A tryptophan lies on a beta strand near the start of this target, a DUF985 domain-containing protein from Cyanobacteriota, beside a patch of leucines and a proline. Here, a 75-residue minibinder is mutated against that surface. All the structures and outcomes below come from computation, and none has been measured in a lab.

Target sequence: MPHPEGGWYRELHRSPDQVQRQDGAERSAMTAILFLLPAGAVSCWHRVIGGDEVWTHIDGATLELFQCQGNGTGLKHDALHASNPIQVVPAHTWQAARSLGEYSLMSCCVGPGFEFSDFEMARQHPATERPKLPHPELI

Starting binder: SVKEMDKKVAKMSEKEKKEFHEKIIKEGKKYLKEQGEDPNAQLSVADMVEVAKKMGISFKNYLFVDAKFEWKPIN

This is the structural model for those sequences.
């Protein structure tokens, strides 16, 4: 059975310029991807360490974007589409997403640039250590 | 049905996935030709959805098979 893993992406750009983050890590100045989320797939609760992420709606159905603090407070729910196309997820903020139709095609830009070592999924932790997140179906 | 095809795709070997991917490419070229376009052009996402419909598979499973060769899955 296919498992919804968090969509599909294609890297568009990885800046050749390097910057140093406040925590001392070296990263590309910025990265950009196309992110494709079809019906039945979910971008499960995760966070990006050390980088802000800009979501921009490009094509397809409305994308629901959820943001939350690590203690489960401050739930923010945005509907991204042509009339409200851009939302920012600050570094360390928990996020999840799903499409409201056949697909949503997004641009996701991260600055300083993304490395998978910055990527943390809630489900990687035991339930007792996991952040208290709403919408548990998105874990 | 789409439901039955989804079950079949989930159980495919790597060889079967490669063969199915080649069928996706062939159907995509056929679709572009029918639209009066270059059959070797890159399909739009909307075109991919239409190809998946013609093949009787969900768009998610179209991407699952195609993504092994064109799009990278995210975790």
């Amino acid at each position: 059975m296919p498992h919804p893993e968090g969509g599909w992406y294609r890297e568009l750009h990885r800046s050749p310029d390097q910057v140093q983050r406040q925590d001392g890590a070296e990263r590309s100045a910025m990265t950009a991807i196309l992110f494709l989320l079809p019906a039945g797939a979910v971008s499960c609760w995760h966070r990006v360490i050390g980088g802000d992420e800009v979501w921009t709606h490009i094509d397809g159905a409305t994308l629901e974007l959820f943001q939350c603090q690590g203690n489960g407070t401050g739930l923010k729910h945005d509907a991204l589409h042509a009339s409200n196309p851009i939302q920012v997820v600050p570094a360390h903020t928990w996020q999840a997403a799903r499409s409201l139709g056949e697909y949503s095609l997004m641009s996701c830009c991260v600055g300083p640039g993304f490395e998978f070592s910055d990527f943390e999924m809630a489900r990687q932790h035991p339930a007792t250590e996991r952040p208290k997140l709403p919408h548990p179906e998105l874990i | 049905s789409v439901k039955e095809m989804d079950k079949k795709v989930a159980k495919m070997s790597e060889k079967e996935k490669k063969e199915f991917h080649e069928k996706i490419i062939k159907e995509g070229k056929k679709y572009l030709k029918e639209q009066g376009e270059d059959p070797n052009a890159q399909l739009s996402v909307a075109d991919m959805v239409e190809v998946a419909k013609k093949m009787g598979i969900s768009f998610k499973n179209y991407l699952f098979v195609d993504a092994k060769f064109e799009w990278k899955p995210i975790n």

That tryptophan is the target's W8. At the outset, the binder's fourth helix lies across target W8, L36 and P38, its third helix reaches target Y103, and a short strand near its end pairs with the backbone of target G7 and Y9.

## Trial 1: N75Y

What's the verdict on N75Y? Prediction: favourable, with improved binding.

The binder's last residue leaves target F119 and M121 to lie against P2, H3 and P4, plausibly because prolines make good partners for an aromatic ring. Binder K60 also gains a salt bridge to target E5, and binder N61 a hydrogen bond to target H3, though binder L63 loses its backbone hydrogen bond to target W8. This becomes the running best.

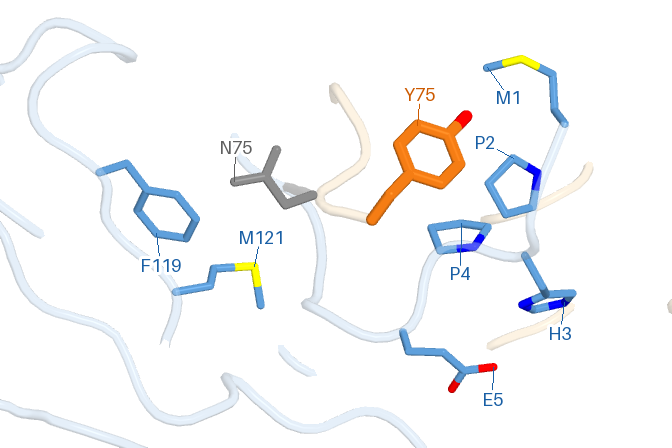
N75Y near target P2, H3, P4, F119 and M121, with the old side chain gray, the new one orange and target residues blue. The close-ups each come from a single predicted structure, whose polar contacts are dashed; the text goes by what most predictions agree on, which may be fewer bonds.

## Trial 2: L63V+W71F

Does L63V+W71F bind more tightly than the running best? Prediction: no, far less tightly.

Binder L63, on the fourth helix, touches target W8, L36 and P38, while the binder's loop residue W71 spans target W8, Y9, R10, L34, L36 and L105. With both shrunk, the binder cannot be placed reliably. Lost hydrophobic coverage is a likely cause, but the blame can't be divided. Neither mutation is kept.

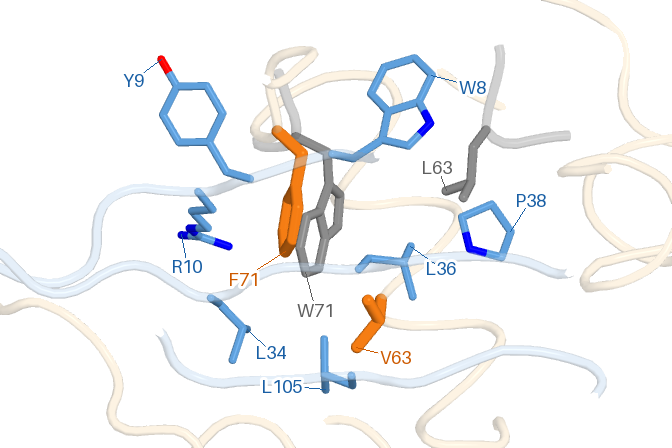
L63V+W71F with target W8, Y9, R10, L34, L36, P38 and L105.

## Trial 3: L63E

Does L63E improve binding? Prediction: no, it makes binding much worse.

No convincing complex emerges, and leucine stays. Glutamate would bring a charge against target W8, L36 and P38, where probably nothing repays the cost of shedding its water.

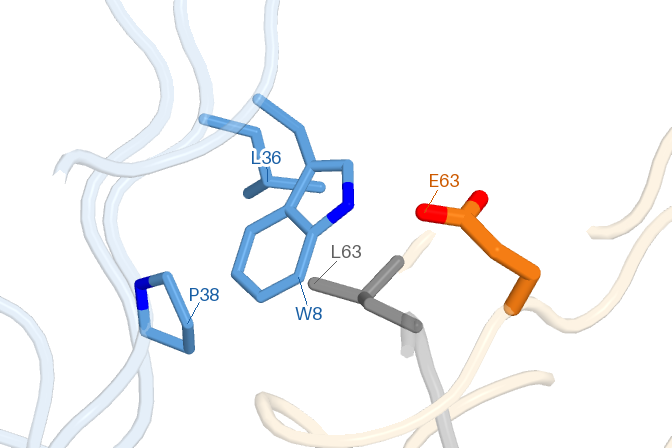
L63E, laid onto the earlier design's pose, beside target W8, L36 and P38.

## Trial 4: V45E+F64W

What's the effect of V45E+F64W on binding? Prediction: neutral.

The binder shifts. Its third-helix position 45 moves from target L36 and Y103 to I58, near the like charge of D59, while its position 64 trades target H3 and P4 for P38. A new salt bridge from binder K60 to target E102 may help offset the repulsion. The running best stands.

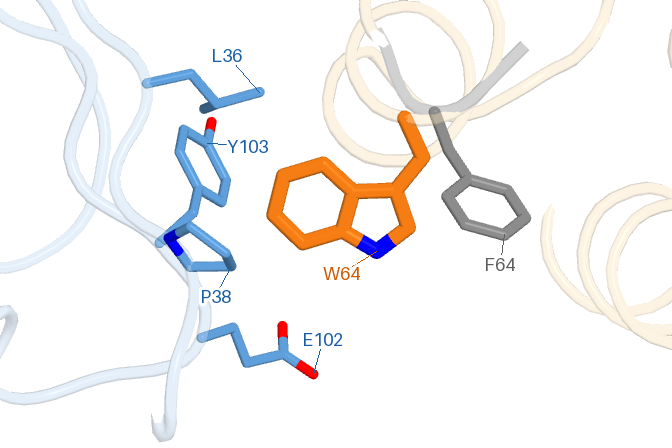
F64W near target L36, P38, E102 and Y103, with the old binder laid onto the new pose.

## Trial 5: A46V+W71G

After A46V+W71G, does the binder attach better? Prediction: no, it attaches less well.

Binder A46, on the third helix, only grazes target Y103, whereas glycine at 71 removes a whole ring system from the interface. That makes W71G the likelier culprit, though it isn't tested alone. The binder's placement becomes uncertain, and both mutations are dropped.

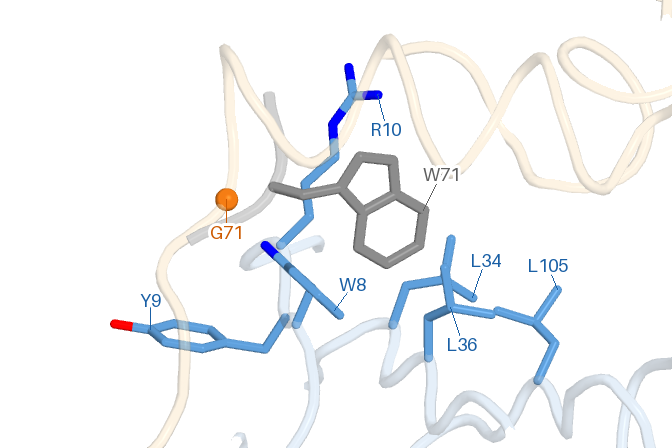
W71G with target W8, Y9, R10, L34, L36 and L105.

## Trial 6: F64N

What's the verdict on F64N? Prediction: unfavourable, with weaker binding.

This fourth-helix phenylalanine rests on target H3 and P4, while asparagine touches target W8 instead. Binder K60 and N61 lose target H3, and binder Y75 loses target P4, suggesting that the ring helps hold the target's N-terminal loop. Phenylalanine stays.

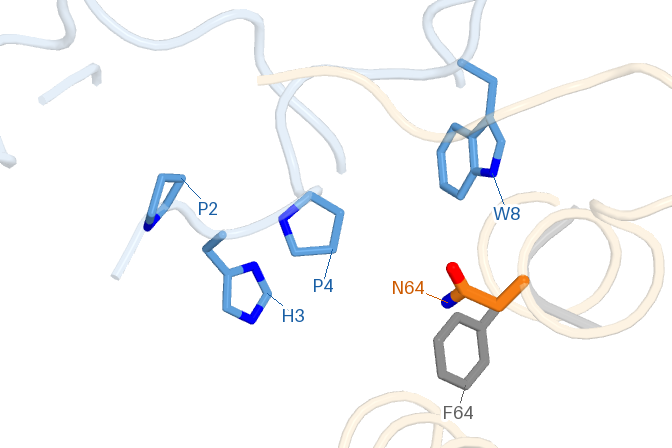
F64N with target P2, H3, P4 and W8.

## Trial 7: L63I

Does L63I bind more tightly than the running best? Prediction: no, less tightly.

Isoleucine is as large and greasy as leucine but branches closer to the backbone. The variant has no dependable binding geometry, so the fit against target W8, L36 and P38 seems to depend on shape too. It is set aside.

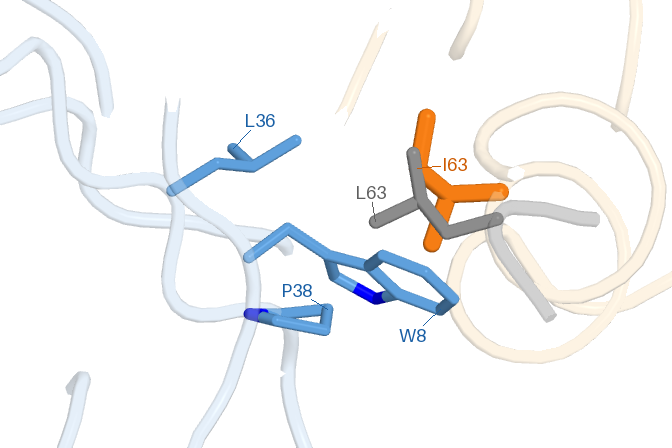
L63I beside target W8, L36 and P38.

## Trial 8: Y75W

Does Y75W improve binding? Prediction: no, it makes binding worse.

Tryptophan keeps target H3 and P4 but loses P2, and the polar links from binder K60 and N61 to target E5 and H3 disappear. The larger ring may fit this loop less neatly, and tyrosine is retained.

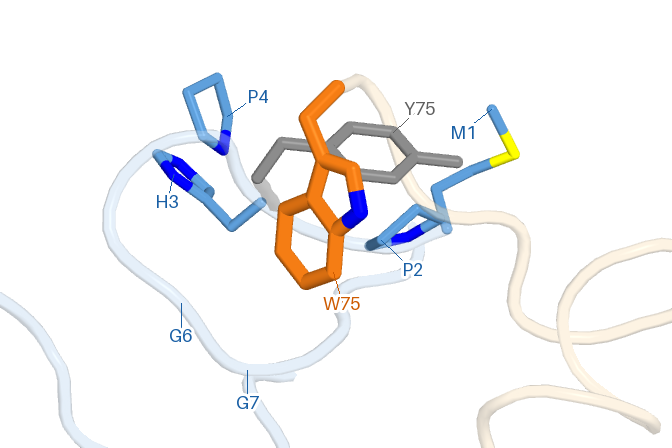
Y75W with target M1, P2, H3, P4, G6 and G7.

## Trial 9: W71V

How does W71V affect binding? Prediction: negatively.

Here binder position 71 changes alone, and the model finds no trustworthy arrangement. Valine is hydrophobic, but presumably too small to bridge from target W8, Y9 and R10 to L34, L36 and L105. Tryptophan stays.

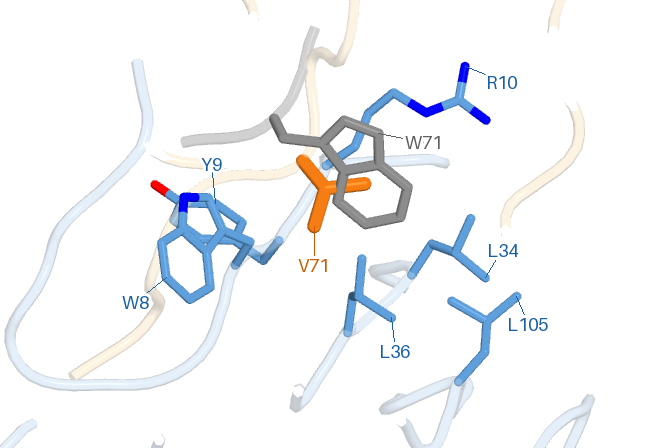
W71V with target W8, Y9, R10, L34, L36 and L105.

## Trial 10: F59L

Does the binder attach better after F59L? Prediction: yes, it attaches better.

On the fourth helix, leucine keeps phenylalanine's contacts with target P38 and Y103 and gives up L36. The contacts alone don't explain the gain. F59L joins N75Y in the running best.

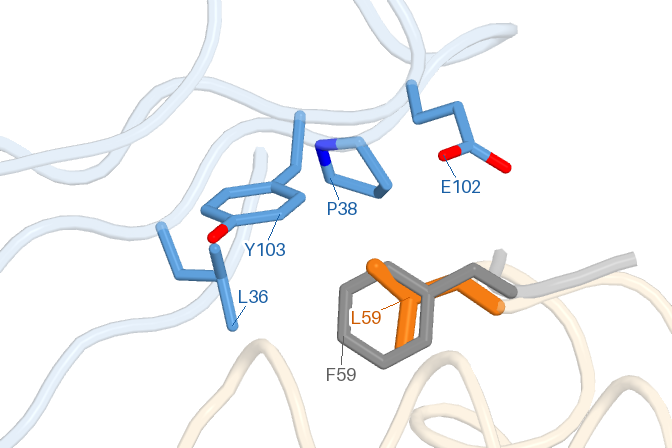
F59L near target L36, P38, E102 and Y103.

## Trial 11: V2T+K68L

What's the verdict on V2T+K68L? Prediction: very favourable, with much stronger binding.

Binder K68, on the fourth helix, has no lasting target contact, but leucine there meets the nonpolar side chain of target M1. The binder shifts, moving its V45 from target L36 and Y103 to L34 and I58. Binder position 2, on the first helix, makes no stable contact before or after, so K68L is the likelier contributor, though neither is tested alone. Both are carried forward.

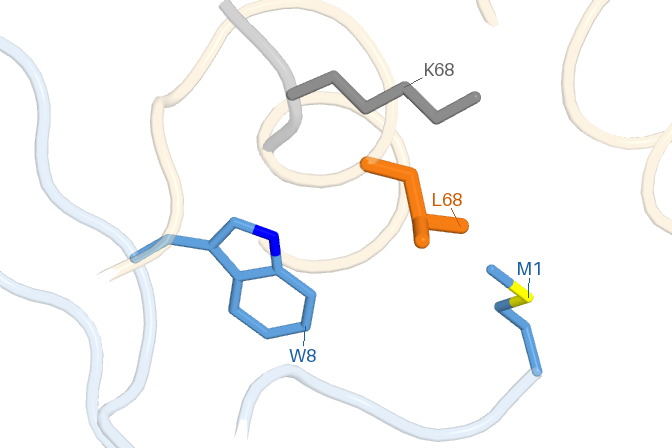
K68L near target M1 and W8, with the old binder laid onto the new pose.

## Trial 12: L63Q

Does L63Q bind more tightly than the running best? Prediction: no, far less tightly.

Binder L63 now sits on target L36 and L105. Glutamine holds neither, and the binder slides, its V45 returning to target Y103. A polar amide apparently suits this pair of leucines poorly, and the mutation is dropped.

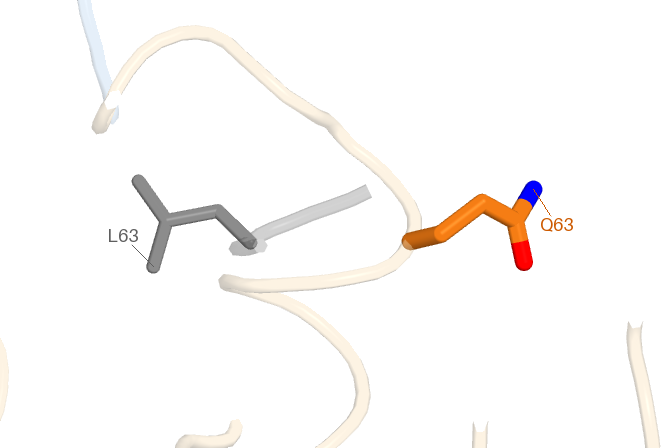
L63Q, with the old binder laid onto the new pose.

## Trial 13: I74R

Does I74R improve binding? Prediction: no, it's roughly neutral.

On the binder's short strand, arginine keeps the backbone pairing with target G7 and still touches G6 and F35. It loses the backbone bond to target G6 and the contact with Y9, but adds hydrogen bonds to target S43 and H46. The exchange seems to break even, and isoleucine stays.

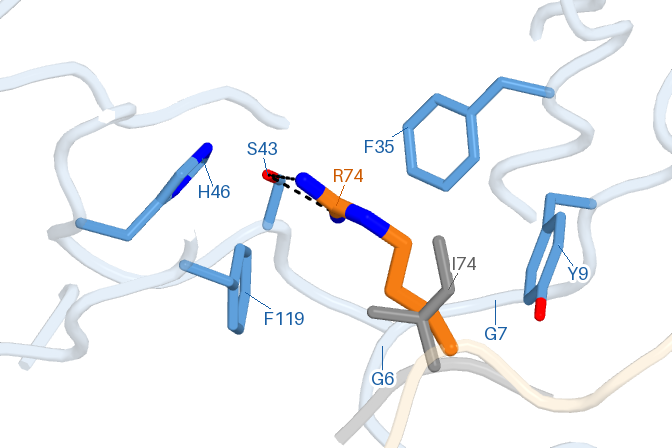
I74R with target G6, G7, Y9, F35, S43 and H46.

## Trial 14: A67Y

What's the effect of A67Y on binding? Prediction: strongly negative.

Binder A67, on the fourth helix, nestles against target W8 and hydrogen-bonds to it through the backbone. Tyrosine makes no consistent target contact, and the binder shifts, taking its V45 off target L34 and I58. There is probably no room for a ring here, and alanine is kept.

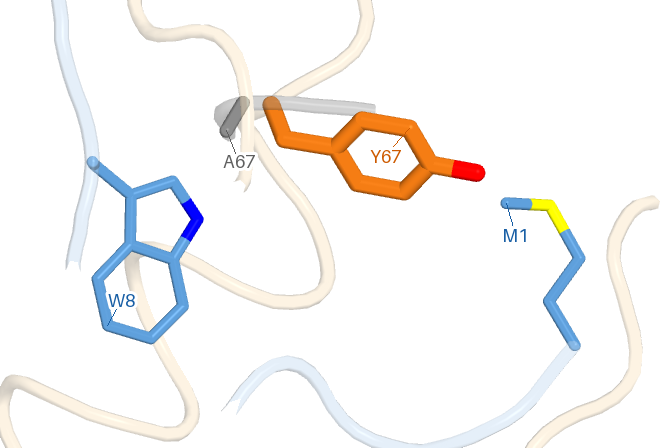
A67Y near target M1 and W8, with the old binder laid onto the new pose.

## Trial 15: K17M

After K17M, does the binder attach better? Prediction: no, about as before.

Lysine on the binder's second helix just brushes target M1, and methionine settles against it. Extra contact at the tip of the target's chain may be worth little from this position. The running best is unchanged.

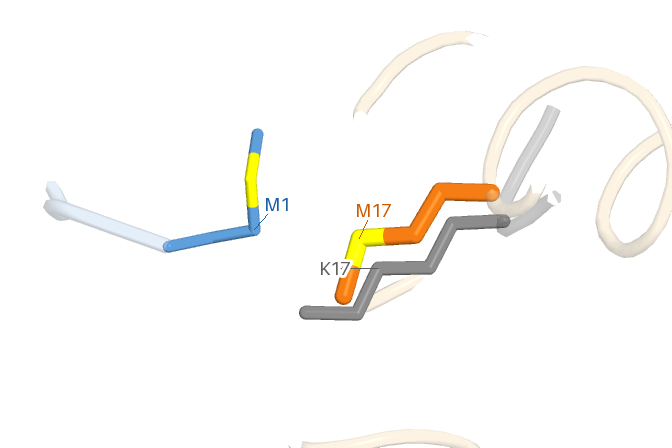
K17M beside target M1.

## Trial 16: A67L+L68Y

What's the verdict on A67L+L68Y? Prediction: very unfavourable, with much weaker binding.

Binder L67 touches target W8 and L36 but lacks alanine's backbone hydrogen bond, while binder position 68 leaves target M1 for W8. Crowding around that tryptophan would fit the A67Y result, though either mutation could contribute. Neither is kept.

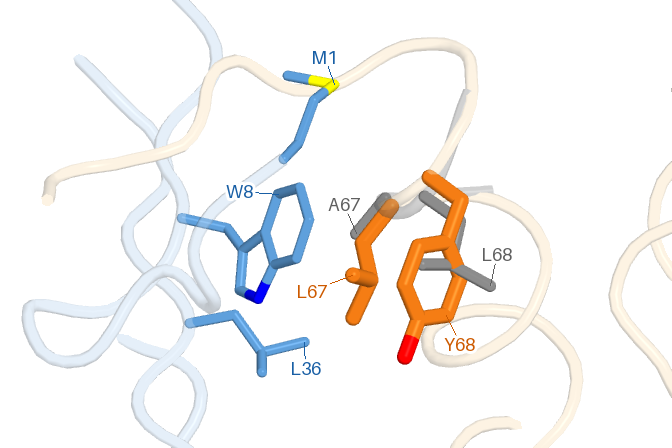
A67L+L68Y with target M1, W8 and L36.

## What this target wants

The overall best is V2T+F59L+K68L+N75Y, from trial 11. Its interface is modelled with confidence, and it is predicted to bind far better than the starting design.

Final binder: STKEMDKKVAKMSEKEKKEFHEKIIKEGKKYLKEQGEDPNAQLSVADMVEVAKKMGISLKNYLFVDALFEWKPIY

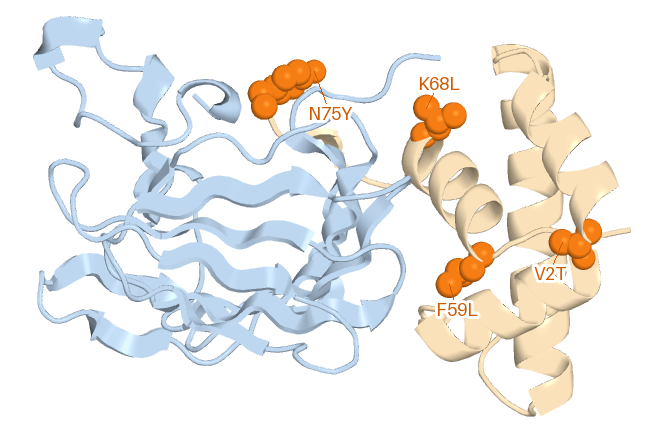
The whole final complex, with the target pale blue, the binder pale orange and the side chains changed by V2T+F59L+K68L+N75Y as orange spheres.

The predictions favour a closely fitted hydrophobic core over target W8, L34, L36 and L105. On the binder, that means a broad tryptophan at 71, leucine specifically at 63 and a small alanine at 67, with K72 and I74 pairing along the target's backbone.

Around that core, they favour tyrosine at binder position 75, leucine at 59, an aromatic ring at 64 and probably leucine at 68. In the final model, binder V45 adds hydrophobic contact, and binder K60 and D66 form salt bridges with target E102 and R10, respectively, though no trial mutates those two charges.

The changes to avoid in the binder, by these predictions, are charged, polar or beta-branched residues at 63, small side chains at 71, bulk at 67, asparagine at 64 and tryptophan at 75.